# Nanobody mutants against an Actinomycetes mobilization protein

The target is a mobilization protein from Actinomycetes.

Target sequence: MANTRKLDREIAAAKHRLDRVRSLESSALPVGDQAKLAGLMGVALAKATRLKSSPMAERSAERIWNNAAERLAADVRVLESERQQVIDQEAAARREKKKSGWF

Starting nanobody, numbered sequentially rather than by an antibody scheme: QVQLVESGGGVVQPGRSLRLSCAASGFSIVRSDVGWYRQAPGKQRELVASILAIVQLIYYADSVKGRFTISRDNSKNTMYLQMNSLKPEDTAVYYCAKLTSSDGQITADVWGQGTQVTVSS

A model of the two together, with the target as the first chain:
């Protein structure tokens, strides 16, 4: 019906990246977030050598992960809406052709 | 509910390798802080290796660095401990654990049943 091939690929890629973020794969994060996470890991390491936790580093890292997941989830919703708009526009175009008396 | 089940223990000669598995149920192994402990006869249980998932930290005790590797497989919800170049002093019951933070310290919350590793000539 409508050609949504490009949007289908973009949606699949965004969903896959979202799954990777939800599985805590740091390579799925933007490069800047990867750098921040590496810094927070260093803070946690310094504490771990003294058998201590680092709740601030953990909370900060958790915000990075949650924010990335929320952005990707929003991206998927936008792309799915764009896909529906392509479908609706092509249906409307076919309806206009029928009203003009062609095919 | 939350469960951890270890497997892969056995009797091996010095210099050989073993791979321990820890299958988790009731929680996500890759999103949780997890670790391996061991207890030798007459000794207290000690941390061998851990993963602090959110901050992406992997920690090893000095006695096992370079010989042991902790890893996870999300599709099987399973954690592993690859133990290479085994020594008689590695003889112990090995436990996997789900970790938590309590009073600013990292502590074990839930334990598996343990698997025996014996390294002897």
């Amino acid at each position: 019906m409508a050609n949504t091939r490009k949007l289908d690929r973009e949606i699949a890629a965004a969903k896959h990246r979202l799954d990777r973020v939800r599985s805590l794969e740091s390579s799925a994060l933007p490069v800047g977030d990867q750098a921040k996470l590496a810094g927070l890991m260093g803070v946690a390491l310094a504490k771990a050598t003294r058998l201590k936790s680092s709740p601030m580093a953990e909370r900060s890292a958790e915000r990075i992960w949650n924010n990335a997941a929320e952005r990707l989830a929003a991206d998927v919703r936008v792309l799915e809406s764009e896909r529906q708009q392509v479908i609706d526009q092509e249906a409307a175009a076919r309806r206009e052709k029928k009203k003009s008396g062609w095919f | 509910q939350v469960q951890l089940v270890e497997s892969g223990g056995g009797v091996v000669q010095p210099g050989r390798s073993l791979r321990l598995s820890c299958a988790a149920s009731g929680f996500s192994i890759v999103r949780s802080d997890v670790g391996w402990y061991r207890q030798a006869p007459g000794k207290q249980r000690e941390l061998v290796a851990s993963i602090l998932a959110i901050v992406q930290l992997i920690y090893y005790a000095d006695s096992v660095k370079g010989r042991f590797t902790i890893s996870r497989d999300n599709s099987k919800n399973t954690m592993y401990l690859q133990m290479n170049s085994l020594k008689p002093e590695d003889t112990a019951v090995y436990y996997c654990a789900k970790l938590t933070s309590s009073d600013g310290q990292i502590t074990a919350d839930v334990w598996g049943q343990g698997t025996q590793v014996t390294v002897s000539s």

All structures and binding effects here are predictions from computer-generated interfaces, not measurements.

## The CDR loops around target Ser23, Lys52 and Glu58

The first mutant changes Gln105 to Glu in CDR3. For predicted binding, this is neither a gain nor a loss relative to the parent, the best design so far. Gln105 only grazes target Leu51, Lys52 and Ser53, whereas Glu forms a salt bridge with Lys52, and binder Ile54 gains packing against target Trp65. The cost of stripping water from the charges may offset their attraction. The starting design remains the parent.

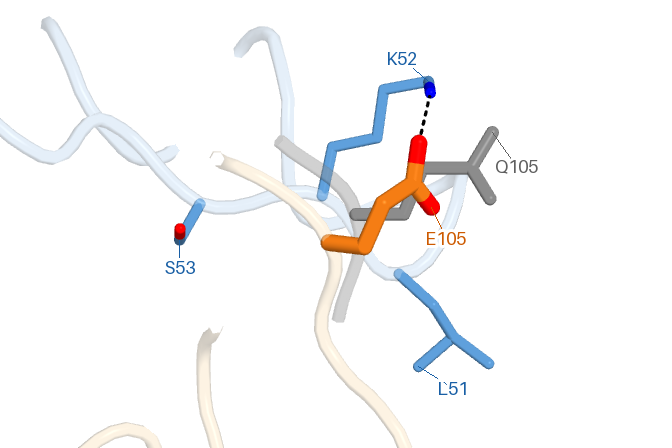
Gln105 to Glu beside target Leu51, Lys52 and Ser53, with the old side chain gray, the new one orange and target residues blue. Dashes in these pictures mark polar contacts in a single prediction; the description keeps to bonds found in a majority of the models.

With Asp33 to Leu, Ile54 to Thr and Ile106 to Leu, one in each CDR, predicted binding weakens sharply. In the parent, Asp33 sits near the like-charged target Glu58, Ile54 rests against target Leu24, Glu58, Ala61 and Glu62, and Ile106 covers target Lys52 and Ser53. The mutant cannot be placed reliably, so any benefit of removing the charge repulsion is hidden.

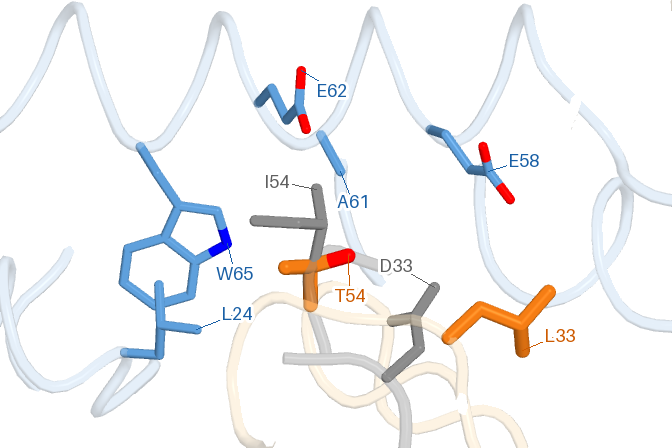
Ile54 to Thr and Asp33 to Leu, with target Leu24, Glu58, Ala61, Glu62 and Trp65.

Carrying Val30 to Arg in CDR1 and Gln105 to Glu, the binder is expected to attach about as firmly as the parent. Val30 only brushes target Ser23 and Leu24, while Arg hydrogen-bonds to Ser23 and pairs with target Glu25. Glu105 again reaches target Lys52. Even these added salt bridges bring no clear advantage, and neither change is kept.

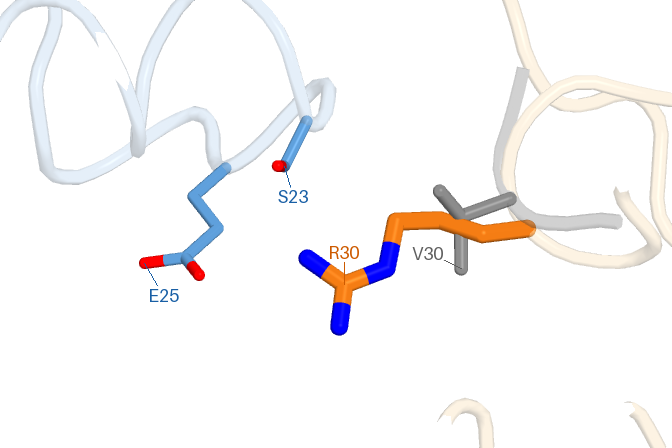
Val30 to Arg, with target Ser23 and Glu25.

## CDR2 on the target helices, and its flanking loops

Arg31 to Tyr in CDR1 and Leu57 to Met in CDR2, placed in the parent, shift modelled binding very unfavorably. The parent's Arg31 hydrogen-bonds to the backbone of target Arg22, and Leu57 lies on target Met41, Ala44 and Leu45. No dependable complex emerges, and the two effects cannot be separated.

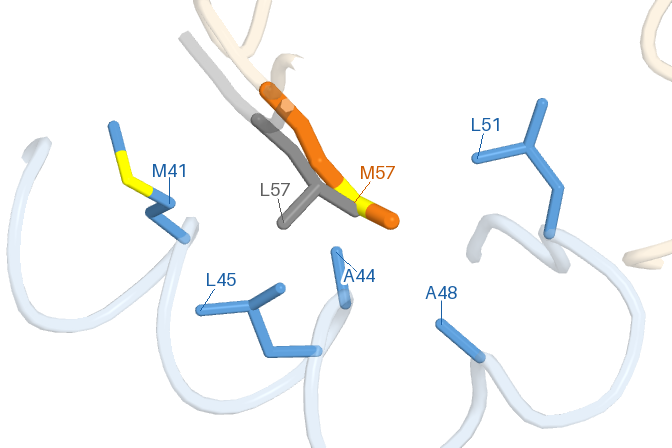
Leu57 to Met, with target Met41, Ala44 and Leu45.

The short version for Ile54 to Ala in CDR2: likely no change in binding. Ala gives up target Leu24 and Glu58 but keeps Ala61 and Glu62, and its backbone still hydrogen-bonds to target Trp65. Isoleucine's extra bulk apparently earns little here. The parent stays.

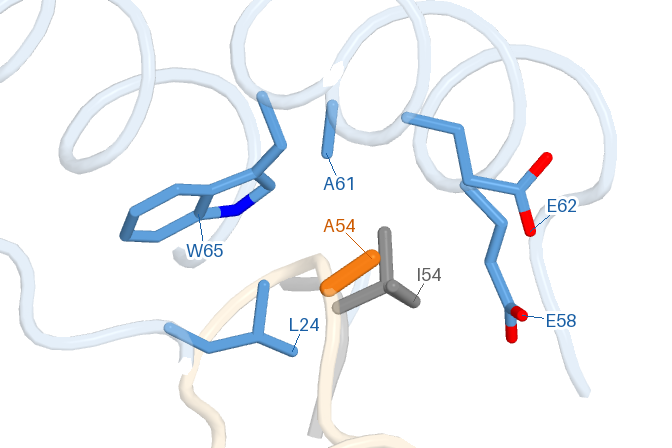
Ile54 to Ala, with target Leu24, Glu58, Ala61, Glu62 and Trp65.

In terms of predicted binding, Arg31 to Glu with Ser101 to Asn in CDR3 is a large step backward. The parent's residues hydrogen-bond to the target's Arg22 backbone and Ser53, respectively, while the mutant has no trustworthy placement. Glutamate cannot donate a hydrogen bond as arginine does, though Asn101 may also contribute to the loss.

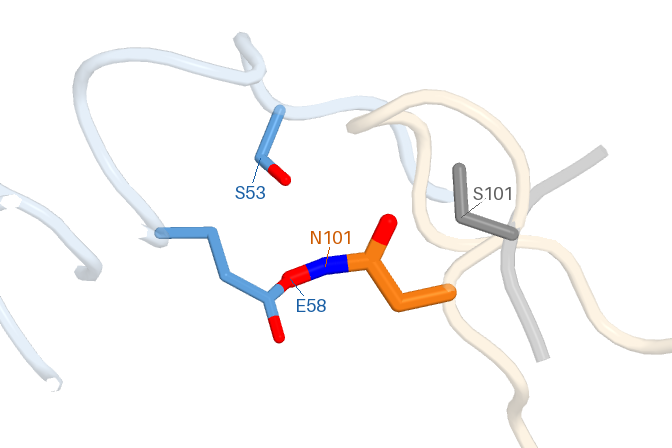
Ser101 to Asn, with target Ser53 and Glu58.

With Ile54 to Leu, computed binding improves greatly. Leu keeps the packing against target Leu24 and Glu62 and the backbone hydrogen bond to Trp65, while letting go of Glu58 and Ala61. These contacts do not explain the gain. Branching farther from the backbone may simply suit the loop better. This mutant becomes the parent.

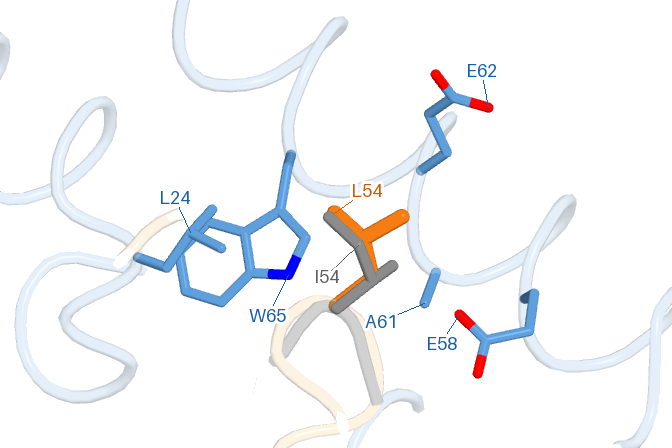
Ile54 to Leu, with target Leu24, Glu58, Ala61, Glu62 and Trp65.

Carrying Leu57 to Val, the binder is predicted to hold with about equal firmness. Both side chains sit against target Met41, Ala44 and Leu45, so this nonpolar helix face seems to accept either size. The parent retains Leu57.

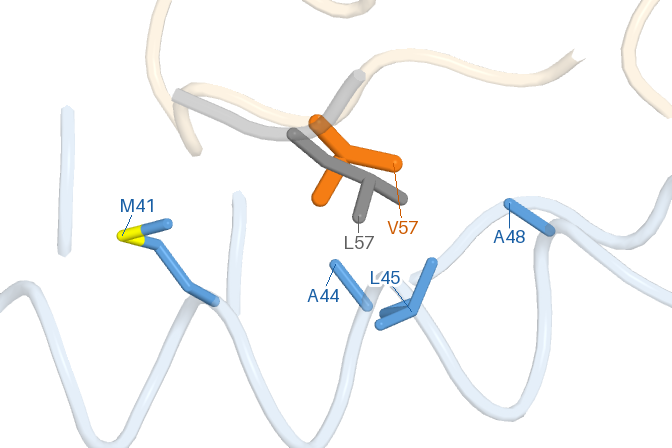
Leu57 to Val, with target Met41, Ala44, Leu45 and Ala48.

## CDR1 and CDR2 around target Leu24

Putting Val30 to Ser and Arg31 to Gln into the parent shifts predicted binding strongly for the worse. In this parent, Val30 leans on target Ser23, and Arg31 touches target Leu24 as well as bonding to the Arg22 backbone. The mutant finds no convincing bound arrangement, perhaps because the smaller polar pair cannot replace that support.

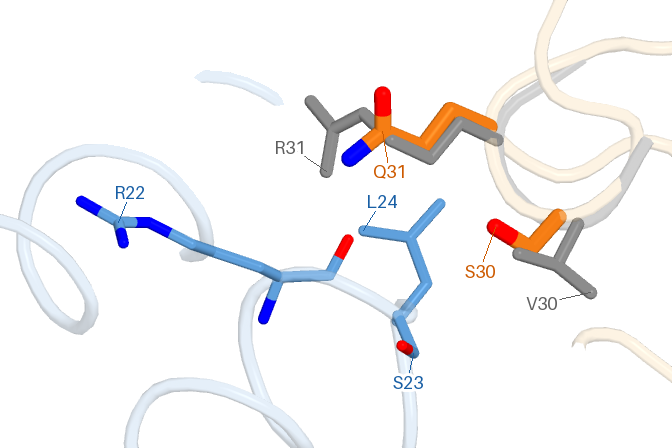
Arg31 to Gln and Val30 to Ser, overlaid on the parent's pose, with target Arg22, Ser23 and Leu24.

In brief, for Gln56 to Leu in CDR2: likely worse binding. Leu preserves packing against target Leu37 and Trp65 but has no amide to hydrogen-bond with the target's Leu24 backbone. Binder Val55 also loses contact with target Ala57. In this parent, the change appears to surrender a bond without gaining packing in return.

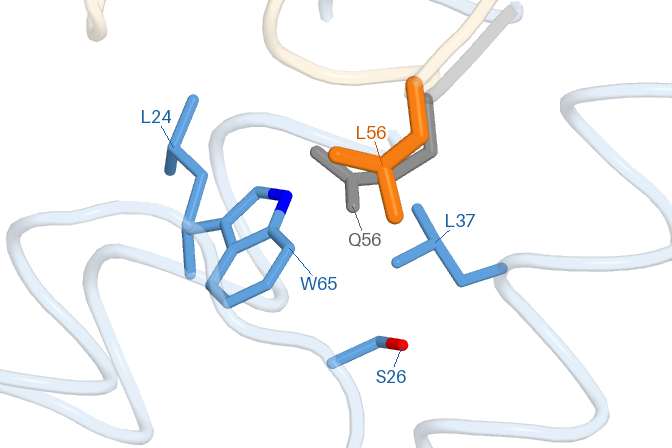
Gln56 to Leu, with target Leu24, Ser26, Leu37 and Trp65.

For modelled binding, Arg31 to Gly is a major setback. Glycine removes the side chain that reaches the target's Arg22 backbone and Leu24, and the binder's placement becomes uncertain. This single change shows that position 31 matters in its own right, although added loop flexibility could be part of the reason.

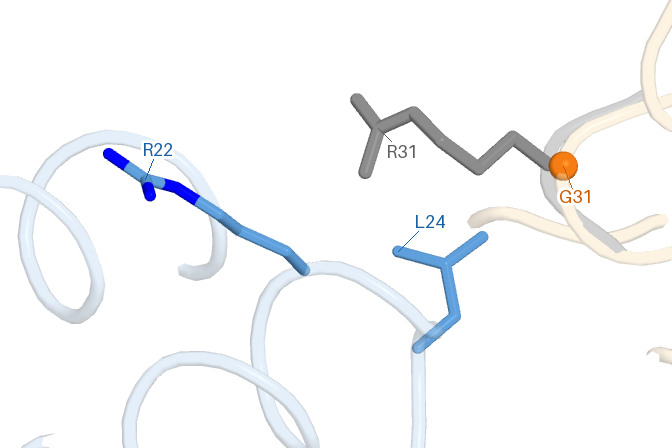
Arg31 to Gly, with target Arg22 and Leu24.

With Arg31 to Lys, Gln56 to Tyr and Tyr59 to Arg, predicted binding falls steeply. In the parent, Arg31 and Gln56 bond to the target backbone at Arg22 and Leu24, while Tyr59 in CDR2 skims target Ala48. The mutant yields no reliable complex. Keeping a positive charge at position 31 is not enough in this combination.

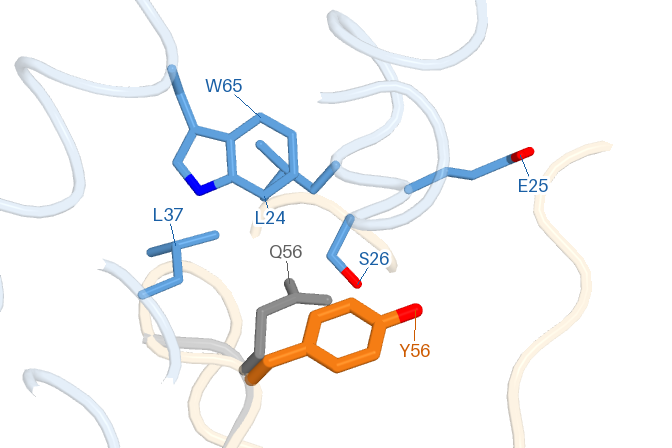
Gln56 to Tyr, with target Leu24, Glu25, Ser26, Leu37 and Trp65.

Carrying Ala53 to Ile and Leu54 to Tyr in CDR2, the binder is expected to attach less firmly. Ile53 presses on target Leu24, which Ala hardly reaches, and Tyr54 spreads onto target Glu58, Ala61 and Trp65. Both add backbone hydrogen bonds to Glu58. However, binder Val30, Arg31 and Gln56 lose their packing with target Ser23, Leu24 and Leu37, respectively. The added bulk may displace useful neighbors.

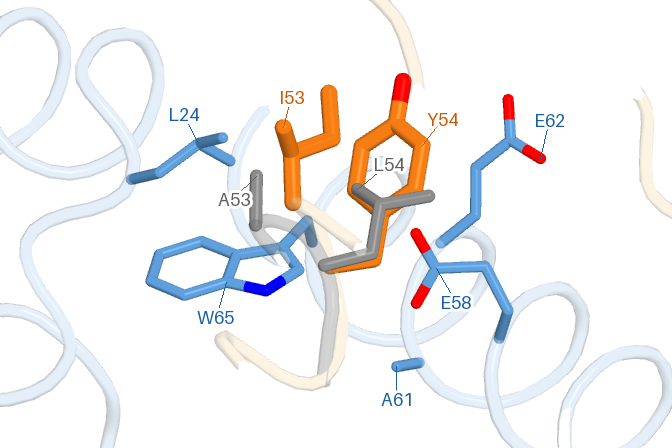
Leu54 to Tyr and Ala53 to Ile, with target Leu24, Glu58, Ala61, Glu62 and Trp65.

## CDR3 and the target loop from Leu51 to Ser53

Val30 to Ile and Gln105 to Asp, placed in the parent, shift predicted binding favorably. Where Gln only grazes the target loop, Asp105 forms a salt bridge with Lys52 and a backbone hydrogen bond to Ser53. Ile30 touches target Ser23 more lightly than Val does, binder Asn74 loses its bond to Ser23, and binder Tyr59 settles on target Ala48. The contacts point toward Asp105, but neither change is tested alone. Both enter the new parent.

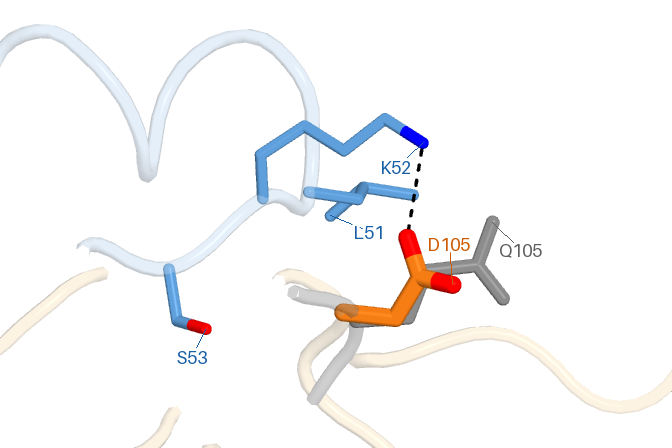
Gln105 to Asp, with target Leu51, Lys52 and Ser53.

The short version for Tyr59 to Lys, Asp105 to Asn and Ile106 to Leu: likely much worse binding. Neutral Asn105 loses the links to target Lys52 and Ser53. Ile106 spans target Ala48, Leu51, Lys52 and Ser53, but Leu keeps only Ser53. Lys59 gains a bond to the target's Ala48 backbone while leaving Thr49. A looser hold on this loop plausibly accounts for the drop.

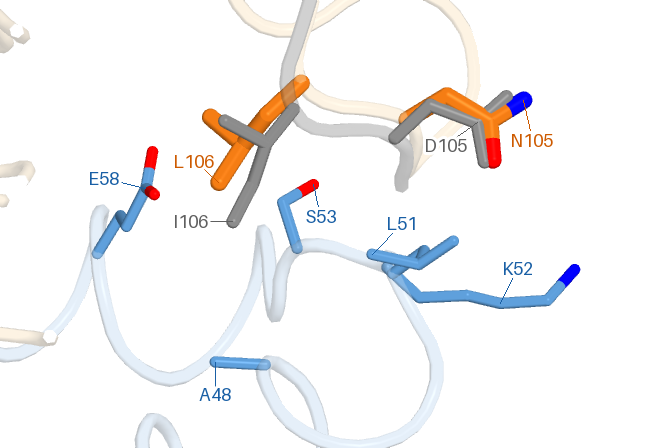
Ile106 to Leu and Asp105 to Asn, with target Ala48, Leu51, Lys52 and Ser53.

In computed binding, combining Leu57 to Val, Ser101 to Asp and Asp105 to Glu is a step backward. Val57 keeps the same helix contacts. Glu105 retains the salt bridge to target Lys52 but loses the backbone bond to Ser53. Asp101 still engages target Ser53, yet lacks serine's hydrogen bond to target Glu58 and may repel that acidic residue.

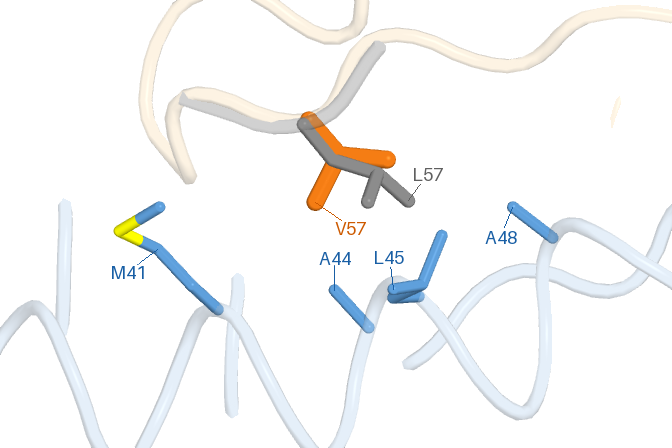
Leu57 to Val, with target Met41, Ala44, Leu45 and Ala48.

## CDR2 between target Ala48 and Trp65

With Leu52 to Phe, Gln56 to Leu and Leu57 to Val, predicted binding improves. Leu52 scarcely meets target Glu58, whereas Phe rests on target Ala48. Leu56 again forfeits the bond to the target's Leu24 backbone, but now adds Met41 to Leu37 and Trp65. Val57 keeps its partners, and binder Arg31 moves from target Arg22 and Leu24 to a hydrogen bond with Asn66.

Since Leu56 alone is unfavorable and Val57 alone neutral in an earlier parent, either Phe52 or a joint repacking could be responsible. All three changes are carried forward.

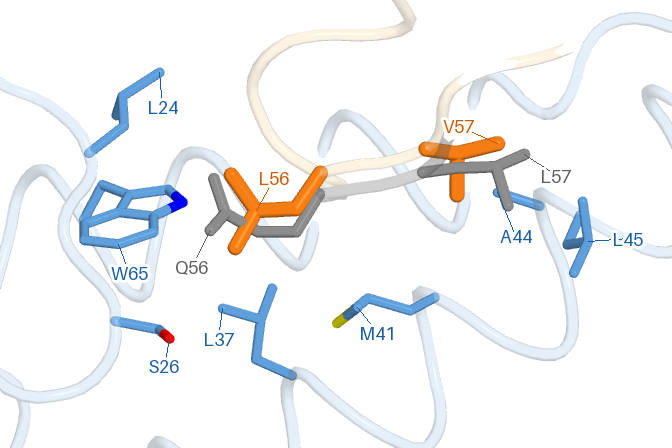
Gln56 to Leu and Leu57 to Val, with target Leu24, Leu37, Met41, Ala44, Leu45 and Trp65.

Carrying Leu54 to Tyr and Val55 to Lys, the binder is predicted to attach far less firmly. Tyr54 loses the backbone bond to target Trp65. Lys55 leaves valine's seat on target Ala44, Ala57 and Glu58 to bond with the target's Leu24 backbone. Binder Arg31 loses target Asn66, and binder Leu56 trades target Leu37 and Trp65 for Leu40 and Ala44. A long, charged side chain probably fits that seat poorly, though Tyr54 may share the blame.

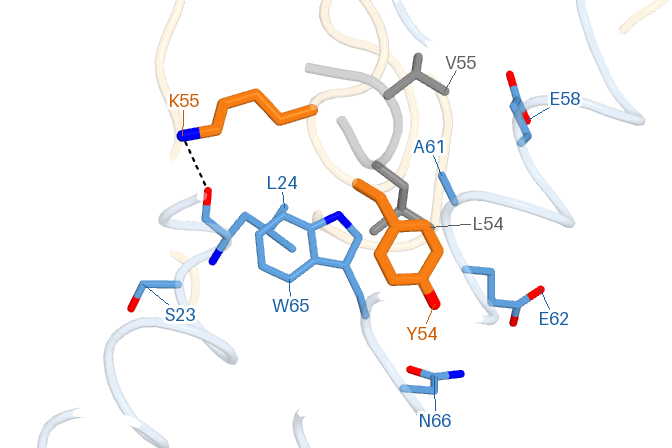
Leu54 to Tyr and Val55 to Lys, with target Leu24, Glu58, Glu62, Trp65 and Asn66.

Arg31 to Lys, Phe52 to Val and Leu54 to Trp together shift modelled binding unfavorably. Lys31 finds no lasting partner in place of target Asn66, and Val52 touches target Glu58 instead of Ala48. Trp54 keeps leucine's contacts and adds target Ala61, but binder Leu56 loses target Leu37 and Met41. A large ring at position 54 may again disturb its neighbors. The parent is retained.

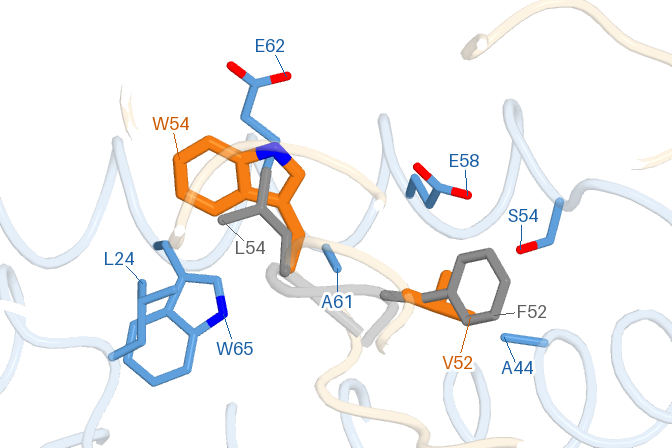
Leu54 to Trp and Phe52 to Val, with target Leu24, Glu58, Ala61, Glu62 and Trp65.

## The whole interface

The best design carries Val30 to Ile, Leu52 to Phe, Ile54 to Leu, Gln56 to Leu, Leu57 to Val and Gln105 to Asp. Its interface is modelled with confidence, and its predicted binding is far better than the starting design's.

Final sequence: QVQLVESGGGVVQPGRSLRLSCAASGFSIIRSDVGWYRQAPGKQRELVASIFALVLVIYYADSVKGRFTISRDNSKNTMYLQMNSLKPEDTAVYYCAKLTSSDGDITADVWGQGTQVTVSS

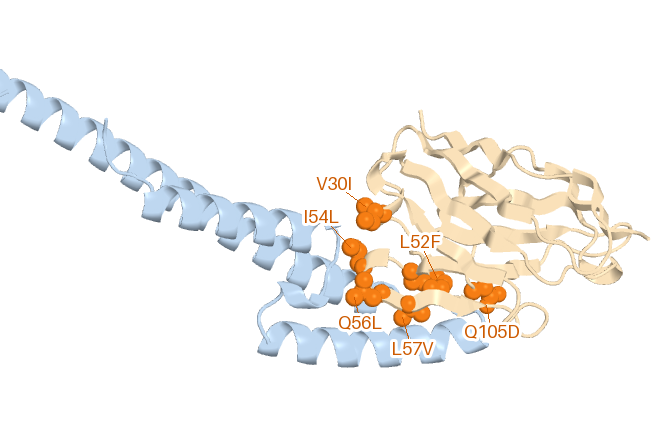
The final complex, with the target pale blue, the binder pale orange and side chains that differ from the start as orange spheres.

The predictions favor a nonpolar CDR2 against the target's helices. Leu54, beside target Leu24, Glu62 and Trp65, is the only change to give a large gain by itself. Val55 sits on target Ala44, Ala57 and Glu58. Phe52, Leu56 and Val57 are favored as a set along the helix from target Leu37 to Ala48, with binder Tyr59 alongside.

On the flanks, the predictions favor Arg31 as a hydrogen-bond donor in CDR1. In CDR3, they favor the short acidic Asp105 opposite target Lys52, with Ile106 packed against the same loop and binder Gly104 bonding through its backbone to target Ser53.

They argue against replacing Arg31 or introducing Leu56 alone. Aromatic rings at binder position 54, Lys at 55, Asn or Asp at 101 and Leu at 106 also look unfavorable, although each appears only with other changes. Extra salt bridges or packing do not ensure better predicted binding, especially when they cost neighboring residues their contacts.